Reading the interface between an antibody Fv and a ketosteroid isomerase-like protein

The starting design is an antibody Fv of 235 residues, a heavy and a light variable domain, modelled against a ketosteroid isomerase-like protein from Actinomycetes. Every structure and binding outcome here is a computer prediction, not a measurement.

Target sequence: MSGTLQDAFRDGDRMLIQSIYRGHIVGAPHSFAVPMATVLHLRGHRIVSDTDYYNLADLLRQSGLPPTWTPPKG

Starting design: VH: QVQLVQSGAEVKKPGASVKLSCKASGFTFSNYGISWVRQAPGQGLEWMGEIVHGNGYTNYAQKFQGRVTITADTSTSTAYMELSSLRSEDTAVYYCARRRIFILGGILMYSGGEFDSWGQGTLVTVSS VL: DIQMTQSPSSLSASVGDKVTITCHASQGVNNDVAWYQQKPGKAPKPLIYAAYSLYSGVPSRFSGGGSGADYTLTISSLQPEDFATYYCQQSSSRLPTFGQGTKVEIK

Structure prediction before any mutation:
Amino acid sequence: MSGTLQDAFRDGDRMLIQSIYRGHIVGAPHSFAVPMATVLHLRGHRIVSDTDYYNLADLLRQSGLPPTWTPPKG
Amino acid sequence: QVQLVQSGAEVKKPGASVKLSCKASGFTFSNYGISWVRQAPGQGLEWMGEIVHGNGYTNYAQKFQGRVTITADTSTSTAYMELSSLRSEDTAVYYCARRRIFILGGILMYSGGEFDSWGQGTLVTVSS
Amino acid sequence: DIQMTQSPSSLSASVGDKVTITCHASQGVNNDVAWYQQKPGKAPKPLIYAAYSLYSGVPSRFSGGGSGADYTLTISSLQPEDFATYYCQQSSSRLPTFGQGTKVEIK
């Protein structure tokens, strides 16, 4: 897993991180790299929540998977 | 403290099978895929296949499809590789190696493609 | 499958020389390239991941370069402990594959 930081903003106990998120879905023909925005809620030095926003359709397209693709049933 | 400890050297005749083991310690087994990579004498590295997320998914190089079976026992953190119908060209050092995986939104992914820890290697000699 | 072809197959160099090894992929691999060092009788040791990033504990004389289908490993000033065989590896496709290796020998 690798995320490349592009920008970060903090206002009080909230932080917004913009990054390029790279990965490879197991079994997929290609790896992906997609923009990701992460909103963190902080309390002191602790992260109390983490919300990631990214375009799943773009991630699947880059991976060489159809837009209707779902993970294999476990 | 991360270790992959492999079973000992094997001598086999053509047509036999061999089953090698790779015992992991010092890390959470289910957070990694375990691959098997072989190296014939004087030759390069050849990826054979993998098992990921314990025994959730296997993936094999086409060259070995039908001859290789990779399994794992999550209770003992041990991966196994069995290669059947051995030939003299299967003489090689066989390594196990790990690469990191994770789950995001129910999707199993490699977080990186590099093998960050390797076993010591197991020599398999196939001769008449 | 993505074929990885290293160049040269072997080279001789002196301590202090700059050494560059190239790796050509049969199609673009989007920087999903790792480099390994292997000494005789030992397992490979990772040097570089994601084309450019040094693994922890790897000396800064090692660096990675390239993009698309063409990648390099550079040793800026060769040291005695650097005589080894080096492998590139892609993980962009479904199956990871290795280059055939480059043996670096002392002149």

Binder residues carry the prefix H: or L: for the heavy or light chain, and target residues have no prefix. Numbering is sequential along each chain, without an antibody scheme.

The design lays its CDR-H3 loop along a target strand, with backbone hydrogen bonds joining H:L108 to V26 and H:Y110 to H24. Around this pairing, H:I107 rests against I25, W69 and P71, H:M109 against I25 and F32, and H:Y57 against V26. H:L104 meets Y21 and Y54, while H:F102 and H:S111 lie by the target's N-terminus. In the light chain, L:D32 forms a salt bridge with R22, and the backbones of L:N30, L:S91 and L:S92 hydrogen-bond to R22, H24 and S31, respectively. Each variant is made from and compared with the reference, the best design so far, which is initially this one.

With I to G at position H:107 and S to H at position L:91 in place, predicted binding falls sharply. The variant cannot be placed reliably on the target, so only the old contacts guide us. Glycine removes the side chain that meets I25, W69 and P71 and makes the loop more flexible, while histidine adds bulk near H24. Either could be responsible.

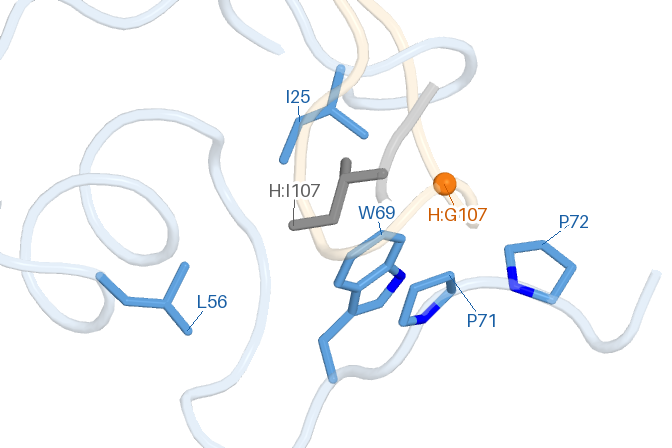
I to G at H:107, laid onto the earlier design's pose near I25, W69 and P71, with the old side chain gray, the new residue orange and target residues blue. In every panel, a dashed line is a polar contact in that particular model; the discussion ignores those that don't recur across predictions.

The modelled grip of the variant with F to Y at position H:102 and S to T at position L:93 neither tightens nor loosens. Tyrosine trades the phenylalanine's contact with M1 for a hydrogen bond to Y21, and H:S111 loses some of its hold on M1. The threonine, like the serine, only grazes the target. The gains and losses plausibly cancel.

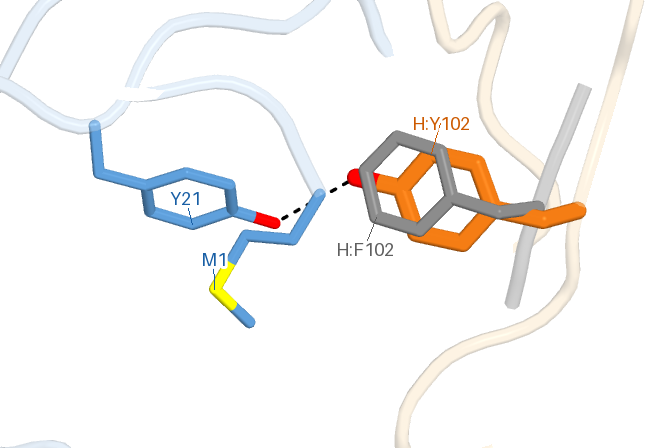
F to Y at H:102, with target residues M1 and Y21.

Under F to N at position H:102 and L to Y at position H:104, predicted affinity goes down. No dependable arrangement of the complex emerges. Asparagine gives up a nonpolar ring beside M1, and tyrosine may be too large where leucine meets Y21 and Y54, but the two effects cannot be separated.

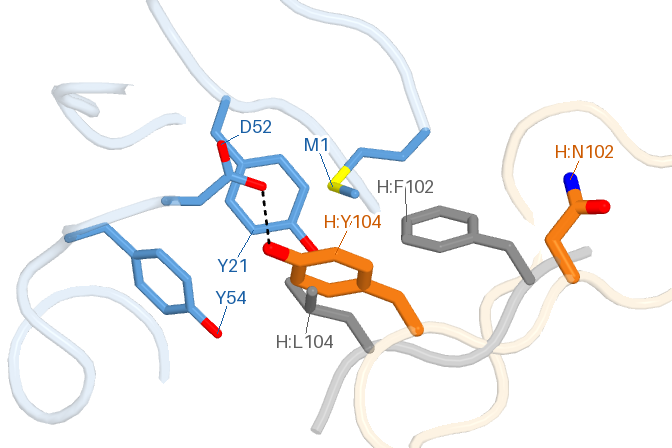
F to N at H:102 and L to Y at H:104, with target residues M1, Y21, D52 and Y54.

With L to I at position H:108 and S to Y at position H:111, the Fv is expected to bind much as before. Isoleucine keeps both the backbone bond and the nonpolar contact with V26, as suits a residue comfortable in strands. Tyrosine lies against M1 and S2 without the serine's hydrogen bonds, suggesting that those bonds are replaceable.

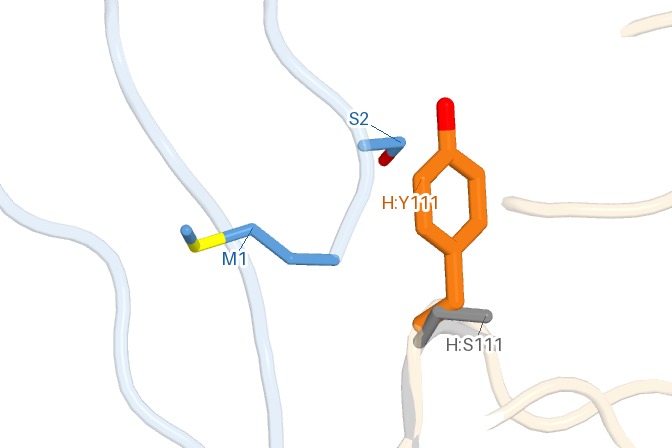
S to Y at H:111, with target residues M1 and S2.

Consider S to A at position L:91 and R to L at position L:94. Relative to the reference, computed affinity is lowered. Alanine keeps the backbone bond to H24, and leucine stays against G27 while adding a backbone bond to P29. H:S111 loses a hydrogen bond to M1, but that also happens in neutral variants. The contacts do not explain this decline.

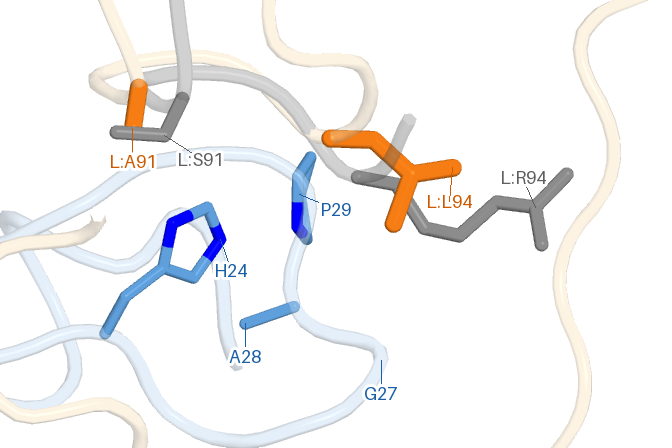
R to L at L:94 and S to A at L:91, with target residues H24, G27, A28 and P29.

With I to Y at position H:107 in place, predicted binding stays level. The ring keeps the contacts with I25, W69 and P71 and reaches L56 and L60, and the tyrosine hydrogen-bonds to the W69 backbone. Elsewhere, H:M109 gains contact with H24 and H:S111 loses a bond to M1. This hydrophobic patch evidently has room for an aromatic residue, though touching more of it brings no clear benefit.

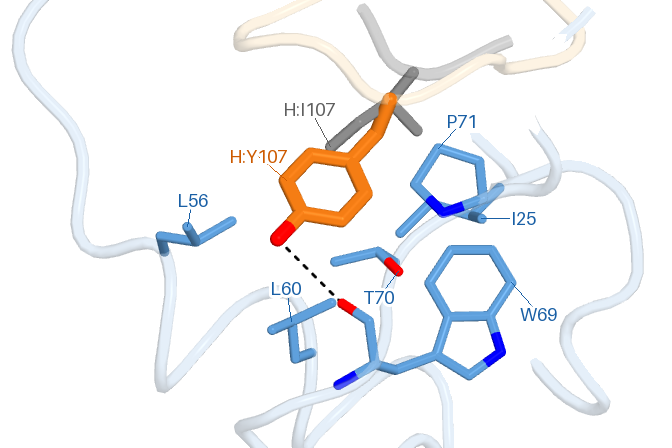
I to Y at H:107, with target residues I25, L56, L60, W69 and P71.

The modelled grip of the variant with I to L at position H:107 and N to E at position L:31 loosens. Glutamate forms a salt bridge with R22, which the asparagine only brushes. However, leucine loses I25 while keeping W69 and P71, and H:S111 loses contacts with M1. Poorer nonpolar fit may outweigh the new charge pair, since salt bridges must repay the cost of stripping water from both partners.

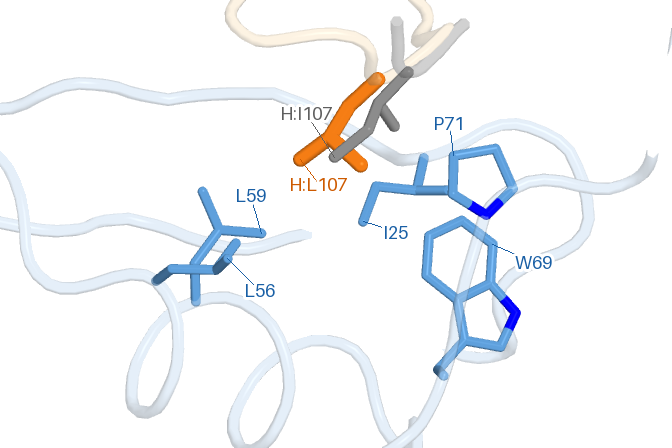
I to L at H:107, with target residues I25, W69 and P71.

Under S to L at position L:93, computed affinity goes down. The serine skims H24 and P29, whereas leucine settles against H30, and H:F102 loses its contact with M1. Because threonine is tolerated here in an earlier pair of mutations, one reading is that the larger leucine nudges the Fv out of its preferred seating.

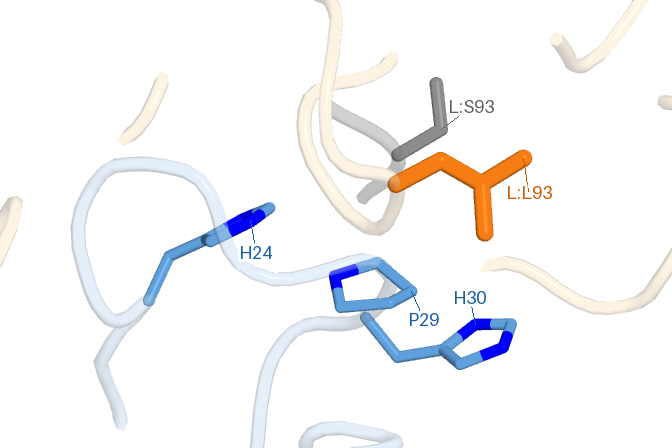
S to L at L:93, with target residues H24, P29 and H30.

With S to D at position H:111 and D to S at position L:32, the Fv is predicted to bind about as well as before. The new aspartate touches M1 and hydrogen-bonds to the backbone of M1 and S2. The new serine keeps a hydrogen bond to S31 but cannot form the salt bridge with R22. Either that bridge contributes little or the other mutation compensates.

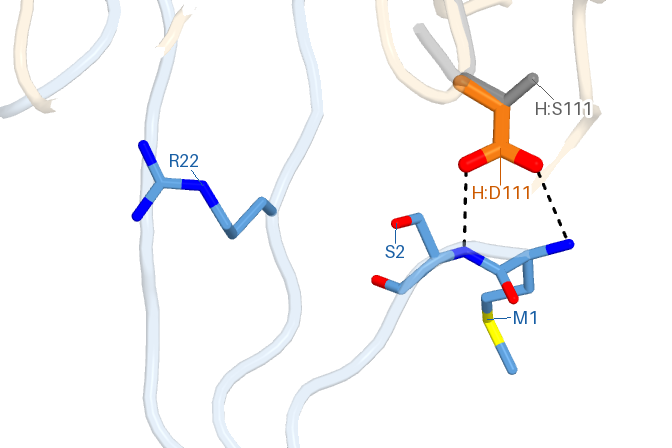
S to D at H:111, with target residues M1, S2 and R22.

Consider M to I at position H:109. Relative to the reference, predicted affinity is raised. Isoleucine retains I25 and F32 and adds G23 and H24, although H:Y110 no longer leans on H24 and H:S111 loses a bond to M1. The position lies between the residues whose backbones pair with the target strand. A side chain branched close to the backbone favors that extended shape and has less freedom to lose than methionine, which may explain the gain. This variant becomes the reference.

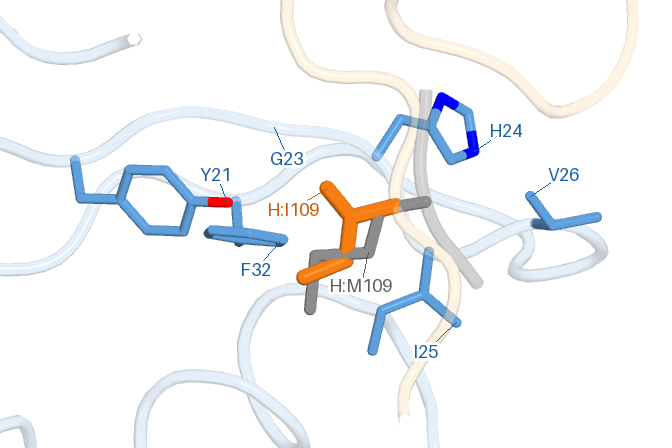
M to I at H:109, with target residues G23, H24, I25 and F32.

With I to L at position H:107 in place, now without a second mutation, predicted binding falls. In the current reference, isoleucine touches I25 and W69. Leucine touches both and P71 too, so lost contacts cannot account for the result. Both leucine variants fare worse while tyrosine is tolerated, which suggests that the precise shape matters as well as hydrophobicity.

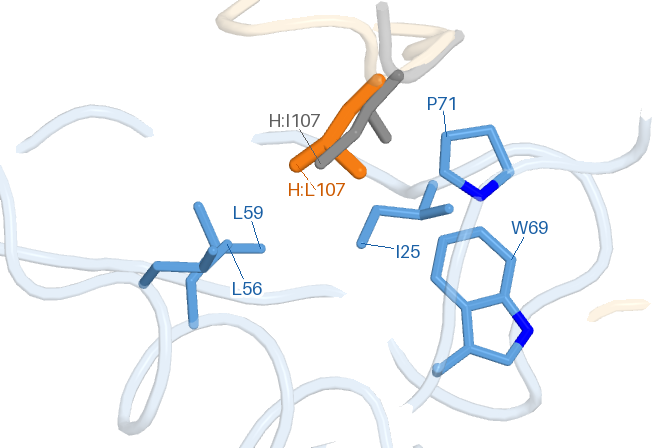
I to L at H:107, with target residues I25, L56, L59, W69 and P71.

The computed grip of the variant with S to N at position L:53 neither tightens nor loosens. This CDR-L2 position makes no lasting contact with the target in either form, so exchanging small polar residues probably leaves the interface undisturbed.

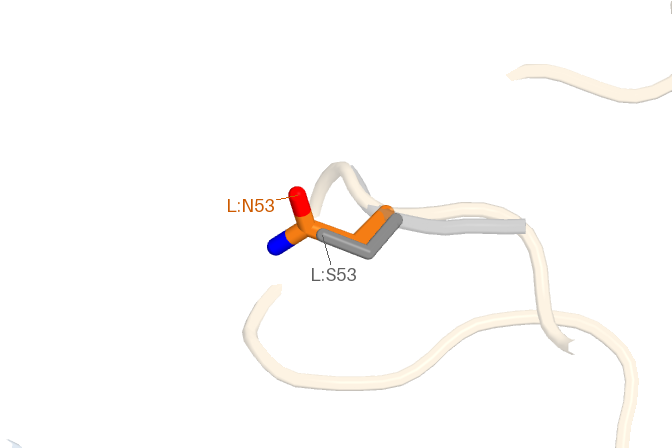
S to N at L:53, with no target residue close enough to be drawn.

Under S to T at position L:91, predicted affinity holds steady. The hydrogen bond to H24 comes from the binder's backbone and survives the mutation. The extra methyl group seems to fit without adding anything useful.

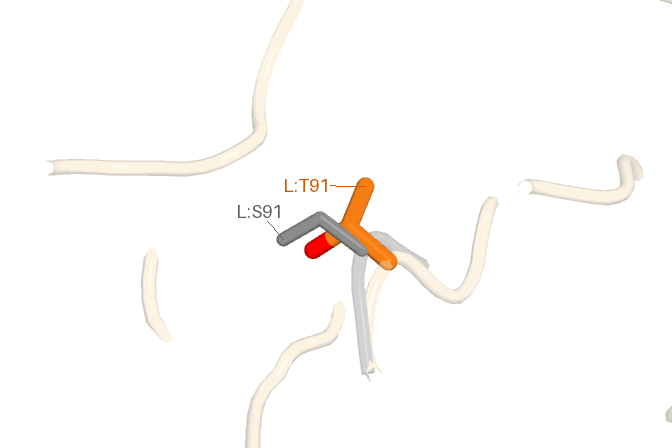
S to T at L:91, with no target residue near enough to be shown.

With S to T at position H:111 and R to T at position L:94, the Fv is expected to bind much as the reference does. H:T111 turns a glancing contact with S2 into a closer one and hydrogen-bonds to the R22 backbone. L:T94 stays against G27 and bonds to the A28 backbone. Such new bonds may simply replace ones that these groups would make with water.

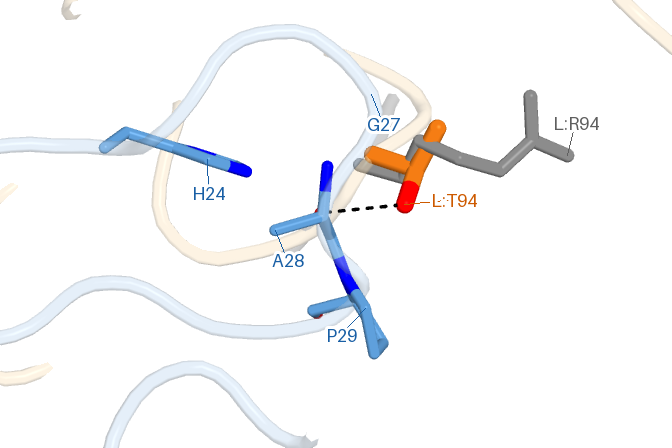
R to T at L:94, with target residues H24, G27, A28 and P29.

Consider G to P at position H:112 and S to Y at position L:92. Relative to the reference, computed affinity is raised. Proline rests against R22, where glycine has no stable contact, and its ring may also stiffen CDR-H3 in a useful shape. Tyrosine preserves the backbone bond to S31 and lays its side chain against H30. Both add contact surface, and neither can be credited alone. This variant, which retains H:I109, becomes the reference.

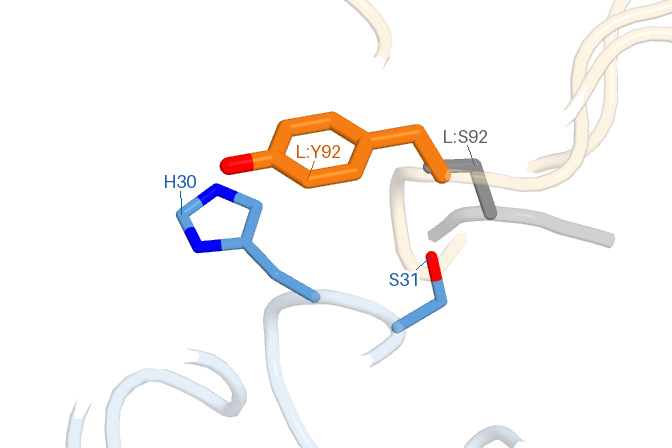
S to Y at L:92, with target residues H30 and S31.

With E to G at position H:114 and S to N at position L:53 in place, modelled binding stays level. Neither original residue engages the target consistently. The glycine remains out of contact and the asparagine only brushes T4, which fits a peripheral role for both positions.

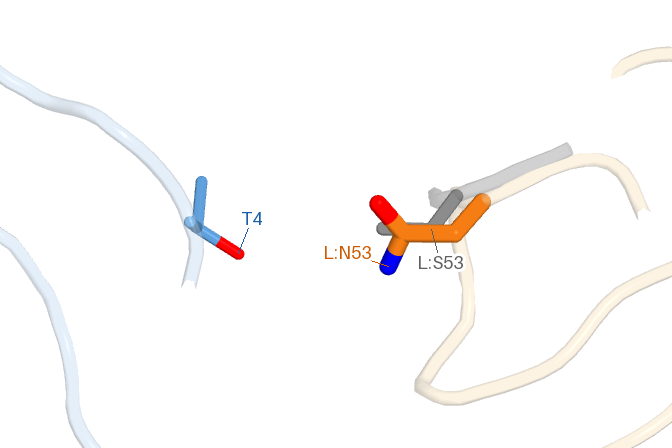
S to N at L:53, with target residue T4.

The predicted grip of the variant with Y to D at position H:110 and S to I at position L:91 loosens greatly. Both positions keep their backbone bonds to H24, but aspartate loses the tyrosine's contact with V26, and H:I109 loses its contact with H24. Replacing an aromatic ring with a charge beside a nonpolar residue is a likely cost. Isoleucine may also crowd L:91, so the cause remains uncertain.

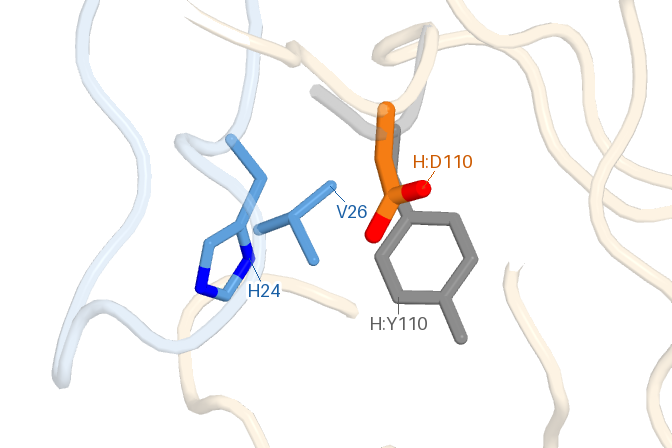
Y to D at H:110, with target residues H24 and V26.

The best design overall carries M to I at position H:109, G to P at position H:112 and S to Y at position L:92. Its predicted binding is far better than that of the starting design, and its interface is modelled with moderate confidence.

Final design: VH: QVQLVQSGAEVKKPGASVKLSCKASGFTFSNYGISWVRQAPGQGLEWMGEIVHGNGYTNYAQKFQGRVTITADTSTSTAYMELSSLRSEDTAVYYCARRRIFILGGILIYSPGEFDSWGQGTLVTVSS VL: DIQMTQSPSSLSASVGDKVTITCHASQGVNNDVAWYQQKPGKAPKPLIYAAYSLYSGVPSRFSGGGSGADYTLTISSLQPEDFATYYCQQSYSRLPTFGQGTKVEIK

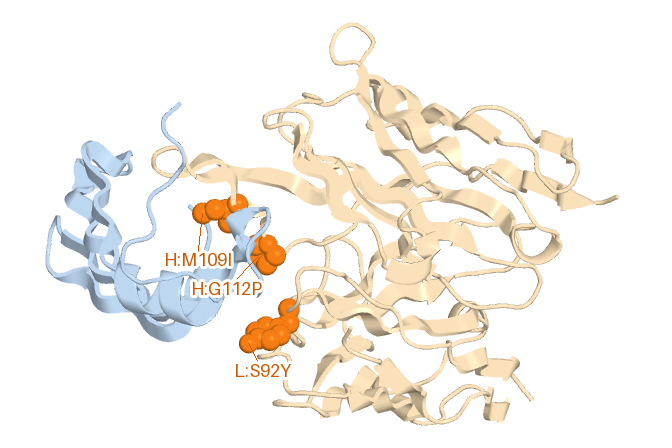
The whole final complex, with the target pale blue, the binder pale orange and the side chains that differ from the start as orange spheres.

The predictions favor a binder that pairs its CDR-H3 backbone with H24 and V26, through H:110 and H:108, and surrounds that pairing with well-fitted nonpolar side chains. The clearest preference is for isoleucine over methionine at H:109, against G23 through I25 and F32. H:107 suits isoleucine or tyrosine against I25, W69 and P71, and H:108 appears to accept leucine or isoleucine. Tyrosine at H:110 and leucine at H:104 are best retained. Proline at H:112 beside R22 and tyrosine at L:92 beside H30 are favored as a pair, while serine or threonine serves at L:91 and L:93.

The predictions disfavor leucine at H:107 or L:93, each tested alone. Paired mutations cast less certain suspicion on glycine at H:107, aspartate at H:110, histidine or isoleucine at L:91, asparagine at H:102 with tyrosine at H:104, and alanine at L:91 with leucine at L:94. H:111 tolerates varied side chains, and extra hydrogen bonds or salt bridges around the edge bring no evident gain. In these models, the target rewards close fit along its strand and the adjoining loop more than added polar contacts.